# Changes to a minibinder against a response regulator receiver protein

The target is a response regulator receiver protein from Hyphomicrobiales, or possibly one domain of it: MQIGVDNDRRVENKRVFVIDNDGVTGSILQFMLEDHNETHEFASVQEAFDSSEKVVYGKTEKSVPNLLIVGVNILEEKGPDVLKEISAKFPEAKIVVLADNAENEFAKQALAKGGGAHGILTKPLTVEVVRRKVDMLLGRLKSEFVQLTDFSF

The starting design is a 63-residue minibinder: MTIRERVEKMLRVLIKAVEGVAEGGFDKEDVEQIIKILKKRAEENGFDDIVKELEELLKELLS

Co-folded model of the target and the binder:
Amino acid sequence: MQIGVDNDRRVENKRVFVIDNDGVTGSILQFMLEDHNETHEFASVQEAFDSSEKVVYGKTEKSVPNLLIVGVNILEEKGPDVLKEISAKFPEAKIVVLADNAENEFAKQALAKGGGAHGILTKPLTVEVVRRKVDMLLGRLKSEFVQLTDFSF
Amino acid sequence: MTIRERVEKMLRVLIKAVEGVAEGGFDKEDVEQIIKILKKRAEENGFDDIVKELEELLKELLS
């Protein structure tokens, strides 16, 4: 493929929404992910929904996430049905729940059949674990093949 | 937001995260790694004042 004659590597930036009412955790996750993802953090689900439908020149412009990381605090505050609301709004997006530990009952319910989550992250968060989980759910682990990064002919 | 403003915001976040290590909310080694990554980013951009603040924060974390 000769896109970008100057050997520009096309970076497939997926959009990641982080929804967590703990601003420190949200900012840390955005920092970990922003190099390879268009990452946005929100304190609430409504804020994320509003951001996804901005009005530009009198038209609604949709900015749909490919993946959401939802803090378990959001599930505790709004109830586990909040993941169904997110899935209804973003039916093609993957959802990861961020939990304080694997024994958190809201996280366990979210991962159970019909709970709405596609994965879990637990504290303590590390750059390697967070990036790998995100890359796996976005389908990027296969894109690490040499042929995807080799544009020499 | 400018690159400097983003780095400054993250510095303020990391100050709170260091306090959270003592409270058991964050893993010390993770916070250390993030401080070092931000420091490298600040060095690459020539933000020497922020590099100094991050060095002091790292010393506080490890003390």

All structures and binding effects described here are predicted by computation, and none has been measured.

Step 1. Good or bad for predicted binding: alanine in place of the binder's Val13 in helix 1, with phenylalanine in place of Leu38 and proline in place of Arg41 in helix 2? The starting design has no reliable placement on the target, so their contacts are unknown. Result: Bad, and the start remains the running best. The variant has no settled pose either. Proline may disrupt helix 2, but the three effects cannot be separated.

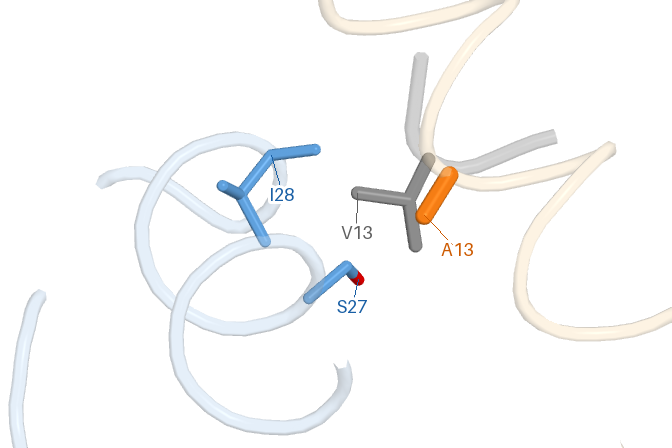
Alanine in place of Val13, with the designs overlaid, the old side chain gray, the new one orange, and target Ser27 and Ile28 blue. Only one of the repeated predictions is pictured each time, with dashes for its possible hydrogen bonds; the description keeps to bonds found in a majority of the models.

Step 2. Does leucine in place of loop residue Asp27, with alanine in place of Ile34 in helix 2, make this a better binder? Neither old residue has known contacts. Result: No, a worse one is predicted, and the changes are dropped. There is still no dependable pose to explain why.

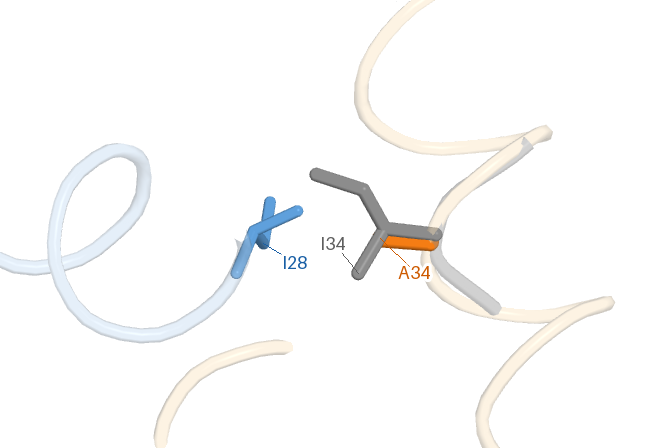
Alanine in place of Ile34, in an overlay beside target Ile28.

Step 3. Does threonine in place of the binder's Arg6 in helix 1, with leucine in place of Phe26 in the loop, weaken or strengthen the association? What the old residues touch is uncertain. Result: It weakens the predicted association, so the start stands. The binder's position remains unresolved, as does the cause.

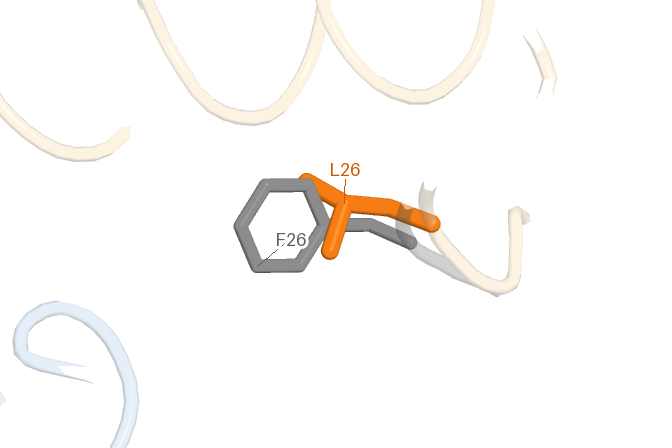
Leucine in place of Phe26, in an overlay with no target residue near enough to draw.

Step 4. Will tryptophan in place of Phe26, glutamine in place of Leu38 and leucine in place of Arg41 let the binder engage the target more strongly? None of these positions has an established partner. Result: No, about as strongly in the model. No clear pose emerges, and the changes are not kept.

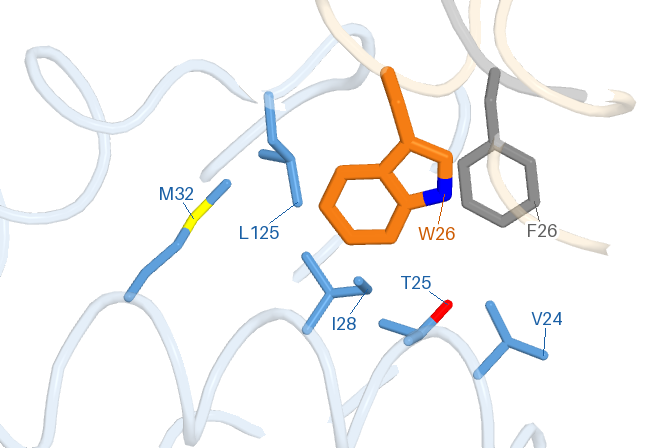
Tryptophan in place of Phe26, near target Val24, Ile28, Met32 and Leu125.

Step 5. Should asparagine in place of the binder's Asp27, whose contacts are unknown, be considered a gain-of-binding variant? Result: Yes, it gains predicted binding and becomes the running best. The binder now takes a definite position, with Asn27 against target Thr126. Asparagine keeps aspartate's shape without its charge, which may help this version of the loop settle beside the target's loop.

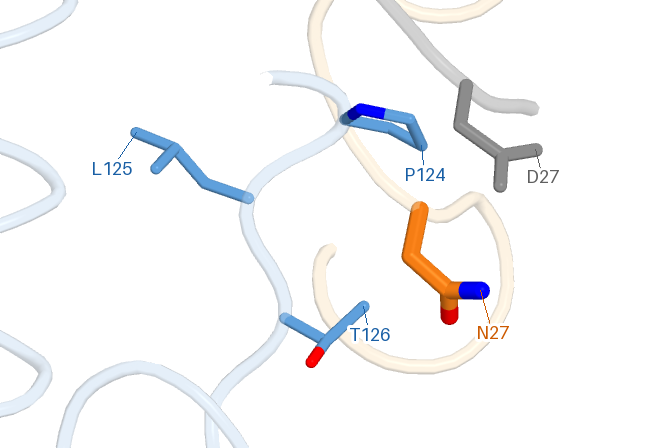
Asparagine in place of Asp27, beside target Pro124, Leu125 and Thr126.

Step 6. Good or bad for binding: glutamate in place of Gly25, with methionine in place of Ile34? In the binder's loop, Gly25 shares a backbone hydrogen bond with target Leu125, while Ile34 rests on target Ile28 and Phe31. Result: Good, by a large predicted margin, and both changes are carried forward. Glu25 keeps the backbone bond and forms a salt bridge with target Lys123, despite the like charge of target Asp22 nearby. Met34 retains both old partners and reaches target Met32, and the binder's Phe26 now meets target Leu125. Charge pairing and a longer, flexible hydrophobic side chain may both contribute.

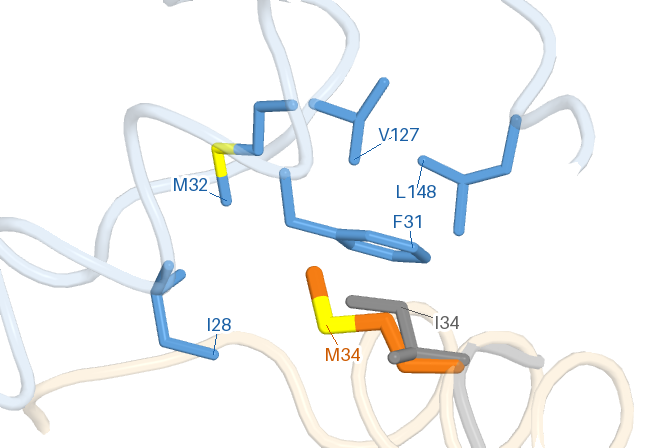
Methionine in place of Ile34, in an overlay near target Ile28, Phe31, Met32 and Val127.

Step 7. Does arginine in place of Glu25, with valine in place of Met34, make this a better binder? Glu25 pairs with target Lys123 and bonds to Leu125, and Met34 covers target Ile28, Phe31 and Met32. Result: No, a far worse one is predicted, and the running best holds. The variant cannot be placed reliably. Arginine would plausibly repel the target's lysine, and valine may be too short to span the hydrophobic patch.

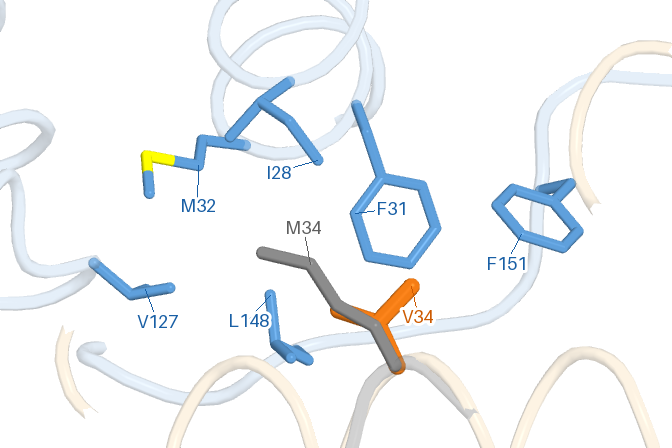
Valine in place of Met34, in an overlay near target Ile28, Phe31, Met32 and Val127.

Step 8. Does glutamine in place of the binder's Asp30 weaken or strengthen the association? This helix 2 aspartate lies against target Val127 and hydrogen-bonds to its backbone. Result: It greatly weakens the predicted association and is discarded. This change alone leaves the binder without a defined pose. A short, charged carboxylate probably accepts the backbone hydrogen bond in a way that the longer, neutral glutamine cannot match.

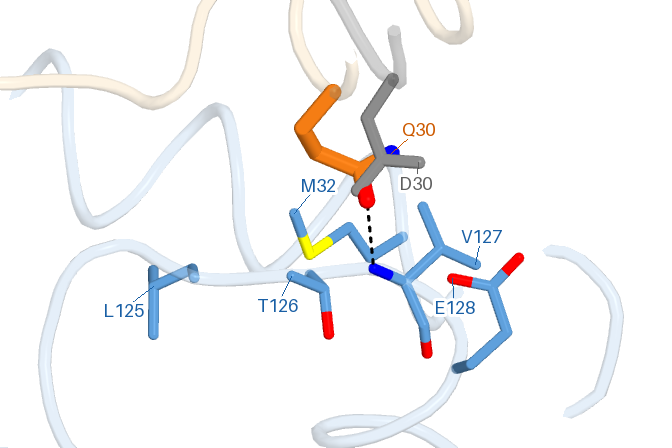
Glutamine in place of Asp30, near target Thr126, Val127 and Glu128.

Step 9. Will valine in place of Ile3, isoleucine in place of Glu25 and phenylalanine in place of Asp30 let the binder engage more strongly? Ile3, in helix 1, has no lasting target contact, whereas Glu25 holds target Lys123 and Leu125, and Asp30 holds target Val127. Result: No, far less strongly by prediction, and nothing is kept. Phe30 spreads across target Ile28, Met32 and Leu125 through Val127, but Ile25 disengages and the pose shifts. The binder's Phe26 and Asn27 lose target Leu125, and Asn27 moves from target Thr126 to Pro124. The added packing apparently cannot repay the lost hydrogen bonds and salt bridge.

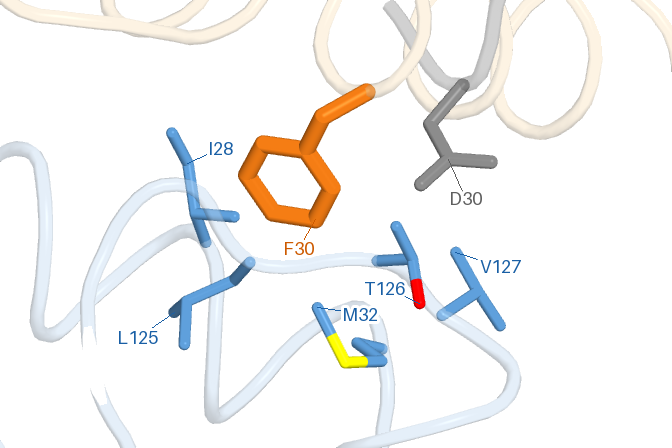
Phenylalanine in place of Asp30, among target Ile28, Met32, Leu125, Thr126 and Val127.

Step 10. Should threonine in place of Lys16, with tyrosine in place of Asp30, be considered a gain-of-binding variant? The binder's Lys16, in helix 1, leans on target Val24, and Asp30 bonds to target Val127. Result: No, it loses much predicted binding and is set aside. No trustworthy pose remains. Losing Asp30 could be enough, given step 8, so threonine's effect is unknown.

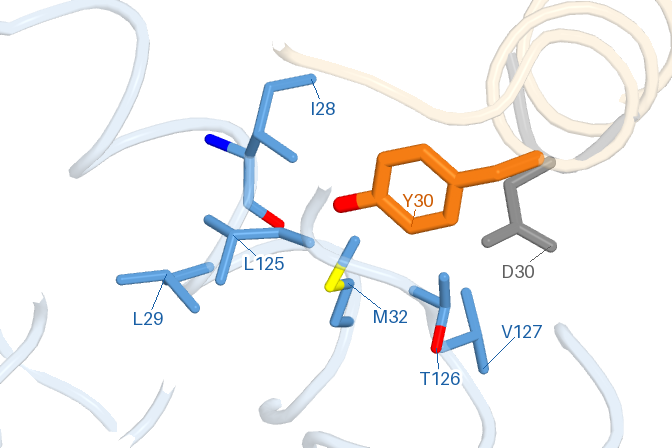
Tyrosine in place of Asp30, in an overlay near target Ile28, Met32, Leu125 and Val127.

Step 11. Good or bad for binding: aspartate in place of Glu29 and threonine in place of Leu38, both in the binder's helix 2? Glu29 has no regular target partner, while Leu38 contacts target Phe151. Result: Good, as computed, and this becomes the running best. Asp29 also stays off the target, and Thr38 gives up Phe151 and only grazes target Phe31. These contacts do not explain the gain.

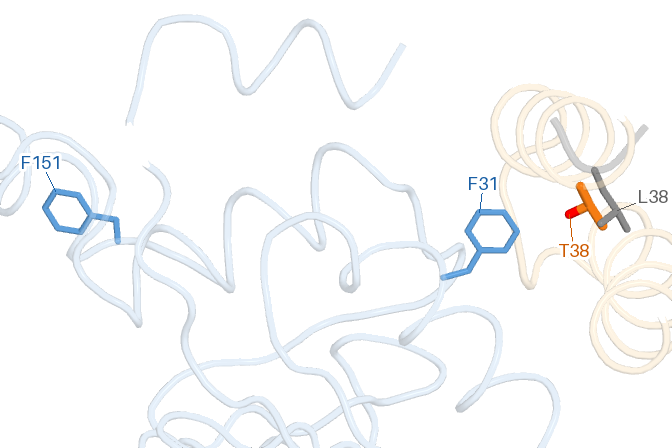
Threonine in place of Leu38, with target Phe31 and Phe151.

Step 12. Does alanine in place of Leu14, with valine in place of Thr38, make this a better binder? Leu14, in helix 1, brushes target Ile28, and Thr38 lightly meets target Phe31. Result: No, a far worse one in the model, and neither change survives. The pose becomes uncertain. Alanine may leave a hollow beside the target's hydrophobic patch, though valine could share the blame.

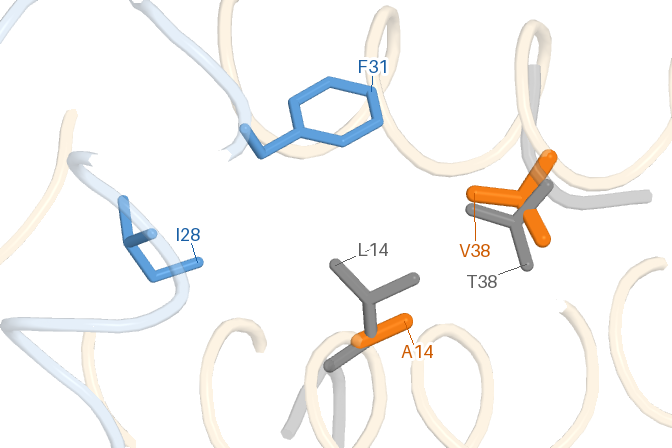
Valine in place of Thr38 and alanine in place of Leu14, with target Ile28 and Phe31.

Step 13. Does tryptophan in place of both Lys16 and Asn27 weaken or strengthen the binder's association? Lys16 touches target Val24, while Asn27 rests on target Thr126 and shares a backbone hydrogen bond with target Leu125. Result: It sharply weakens the modelled association, and the running best stays. The tryptophans still reach Val24 and Thr126, but the backbone bond disappears. The bulky rings may fit poorly at either site, so that bond need not be the whole explanation.

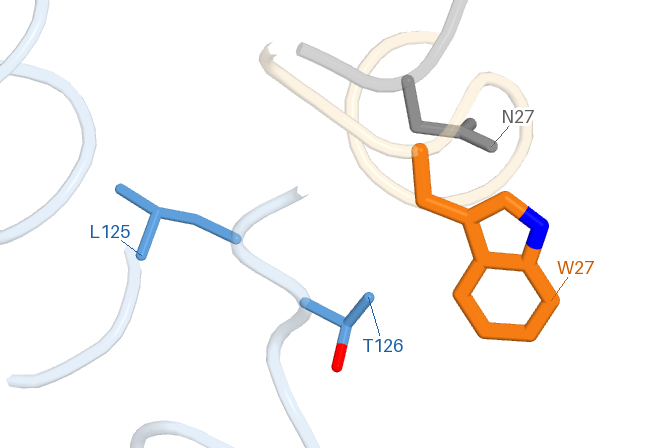
Tryptophan in place of Asn27, beside target Leu125 and Thr126.

Step 14. Will arginine in place of Lys36, a helix 2 residue without sustained target contact, let the binder engage more strongly? Result: No, it is expected to bind about as strongly, and lysine stays. Arginine keeps the charge and likewise finds no partner on the target, which probably explains the tie.

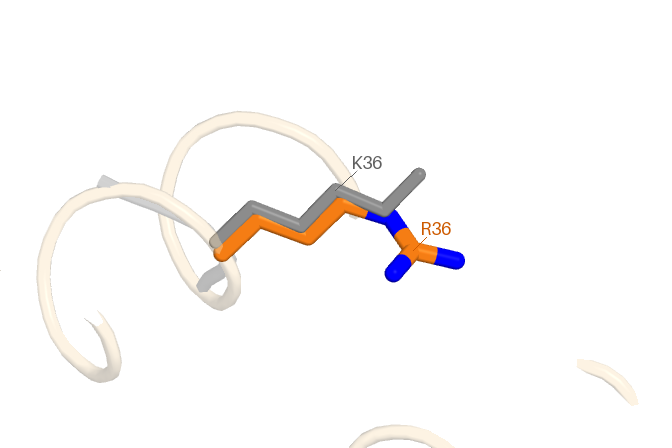
Arginine in place of Lys36, with no target residue near enough to draw.

Step 15. Should glutamine in place of Met1, aspartate in place of Asn27 and arginine in place of Glu43 be considered a gain-of-binding variant? Of these binder residues, only Asn27 consistently meets the target, at Leu125 and Thr126. Result: No, the predicted effect is neutral, and the changes are left behind. Asp27 keeps the Thr126 contact but loses the backbone bond to Leu125. Asparagine's earlier advantage may matter less in this more developed interface, or the other changes may offset its loss.

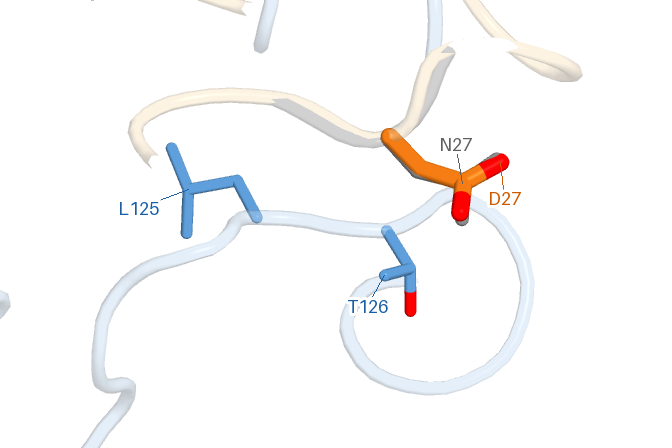
Aspartate in place of Asn27, beside target Leu125 and Thr126.

Step 16. Good or bad for binding: glutamine in place of Met10, tyrosine in place of Ala17 and valine in place of Phe26? From the binder's helix 1, Met10 touches target Phe31 and Ala17 touches target Ile28, while Phe26 nestles among target Val24, Ile28 and Leu125. Result: Bad, with a large predicted loss, and all are dropped. The binder no longer docks convincingly. Added polarity at position 10, crowding at 17 or a gap at 26 could each spoil the hydrophobic fit.

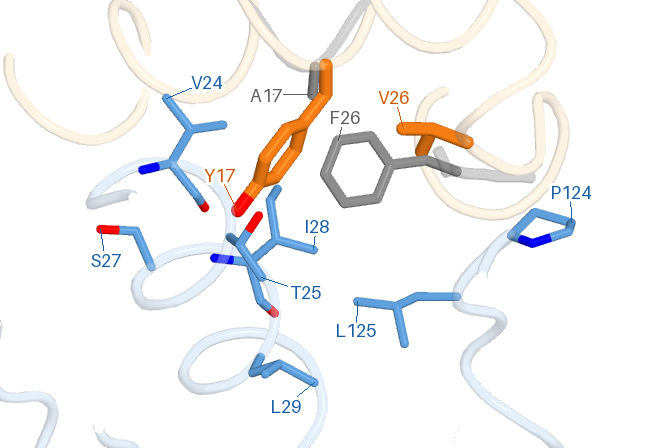
Tyrosine in place of Ala17 and valine in place of Phe26, in an overlay near target Val24, Ser27, Ile28 and Leu125.

Step 17. Does phenylalanine in place of Leu14, with isoleucine in place of Val31 and asparagine in place of Glu44, make this a better binder? Leu14 just reaches target Ile28, and the two helix 2 residues make no consistent target contact. Result: Yes, it is predicted to, and it becomes the running best. Phe14 sits against target Ile28 and Phe31, the binder's Ile31 skims target Ile28, and Asn44 stays clear. The larger hydrophobic side chains probably fill the interface more fully, although no change is tested alone.

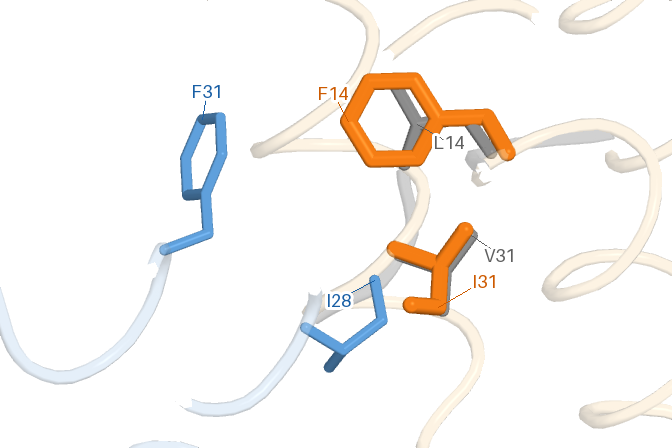
Phenylalanine in place of Leu14 and isoleucine in place of Val31, with target Ile28 and Phe31.

Step 18. Does valine in place of Phe26, with tyrosine in place of Asn27, weaken or strengthen the binder's association? Phe26 contacts target Val24, Ile28 and Leu125, and Asn27 holds target Leu125 and Thr126. Result: It weakens the predicted association greatly and is not adopted. Val26 makes only glancing contacts, and Tyr27 lies on target Pro124 and Thr126 without the backbone bond. The binder's Val13 loses target Val24, and Phe14 and Ala17 lose target Ile28, although Arg6 gains a salt bridge to target Glu34. The altered loop seems to unseat part of helix 1.

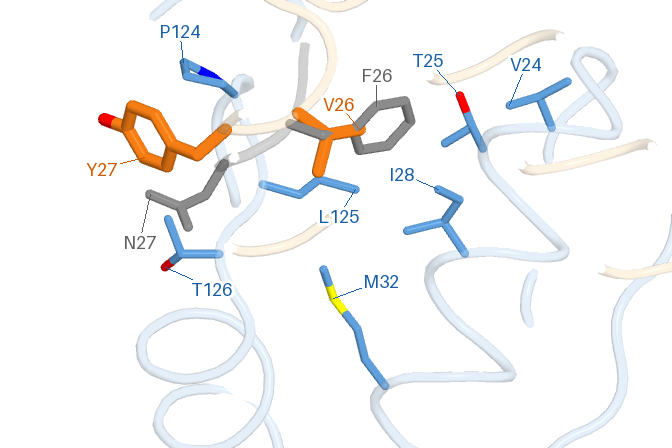
Valine in place of Phe26 and tyrosine in place of Asn27, near target Val24, Ile28, Pro124, Leu125 and Thr126.

The overall best is the design from step 17, with a confidently modelled interface and far better predicted binding than the start. It carries the new residues Phe14, Glu25, Asn27, Asp29, Ile31, Met34, Thr38 and Asn44.

Its sequence is: MTIRERVEKMLRVFIKAVEGVAEGEFNKDDIEQMIKITKKRAENNGFDDIVKELEELLKELLS

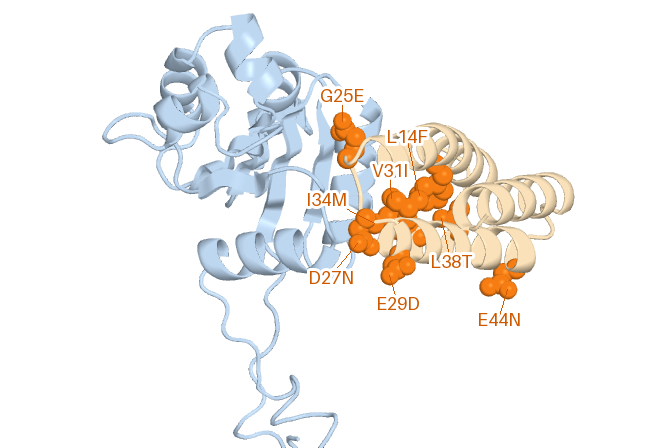
The whole final complex, with the target pale blue, the binder pale orange and the side chains that differ from the start as orange spheres.

What does this target want from a binder? The predictions favor hydrophobic cover for the target helix bearing Val24, Ile28, Phe31 and Met32. The binder supplies it with aromatic rings at positions 14 and 26 and a long, flexible methionine at 34, supported by Met10, Val13, Lys16, a small Ala17 and Ile37.

Along the target's Lys123 to Val127 stretch, the predictions favor precise polar contacts. The clearest case is the binder's Asp30, whose short acidic side chain bonds to the backbone of target Val127. Glu25 pairs with target Lys123, and the backbones of Glu25 and a compact Asn27 bond to target Leu125, although aspartate at 27 is tolerated in one later combination. The binder's Lys9 adds a salt bridge to target Glu41 whose importance is untested.

The predictions disfavor replacing the binder's Asp30, even with a residue that touches more of the target. On evidence from combined changes only, they also disfavor a positive or hydrophobic residue at 25, smaller side chains at 14, 26 or 34, and bulky rings at 16, 17 or 27.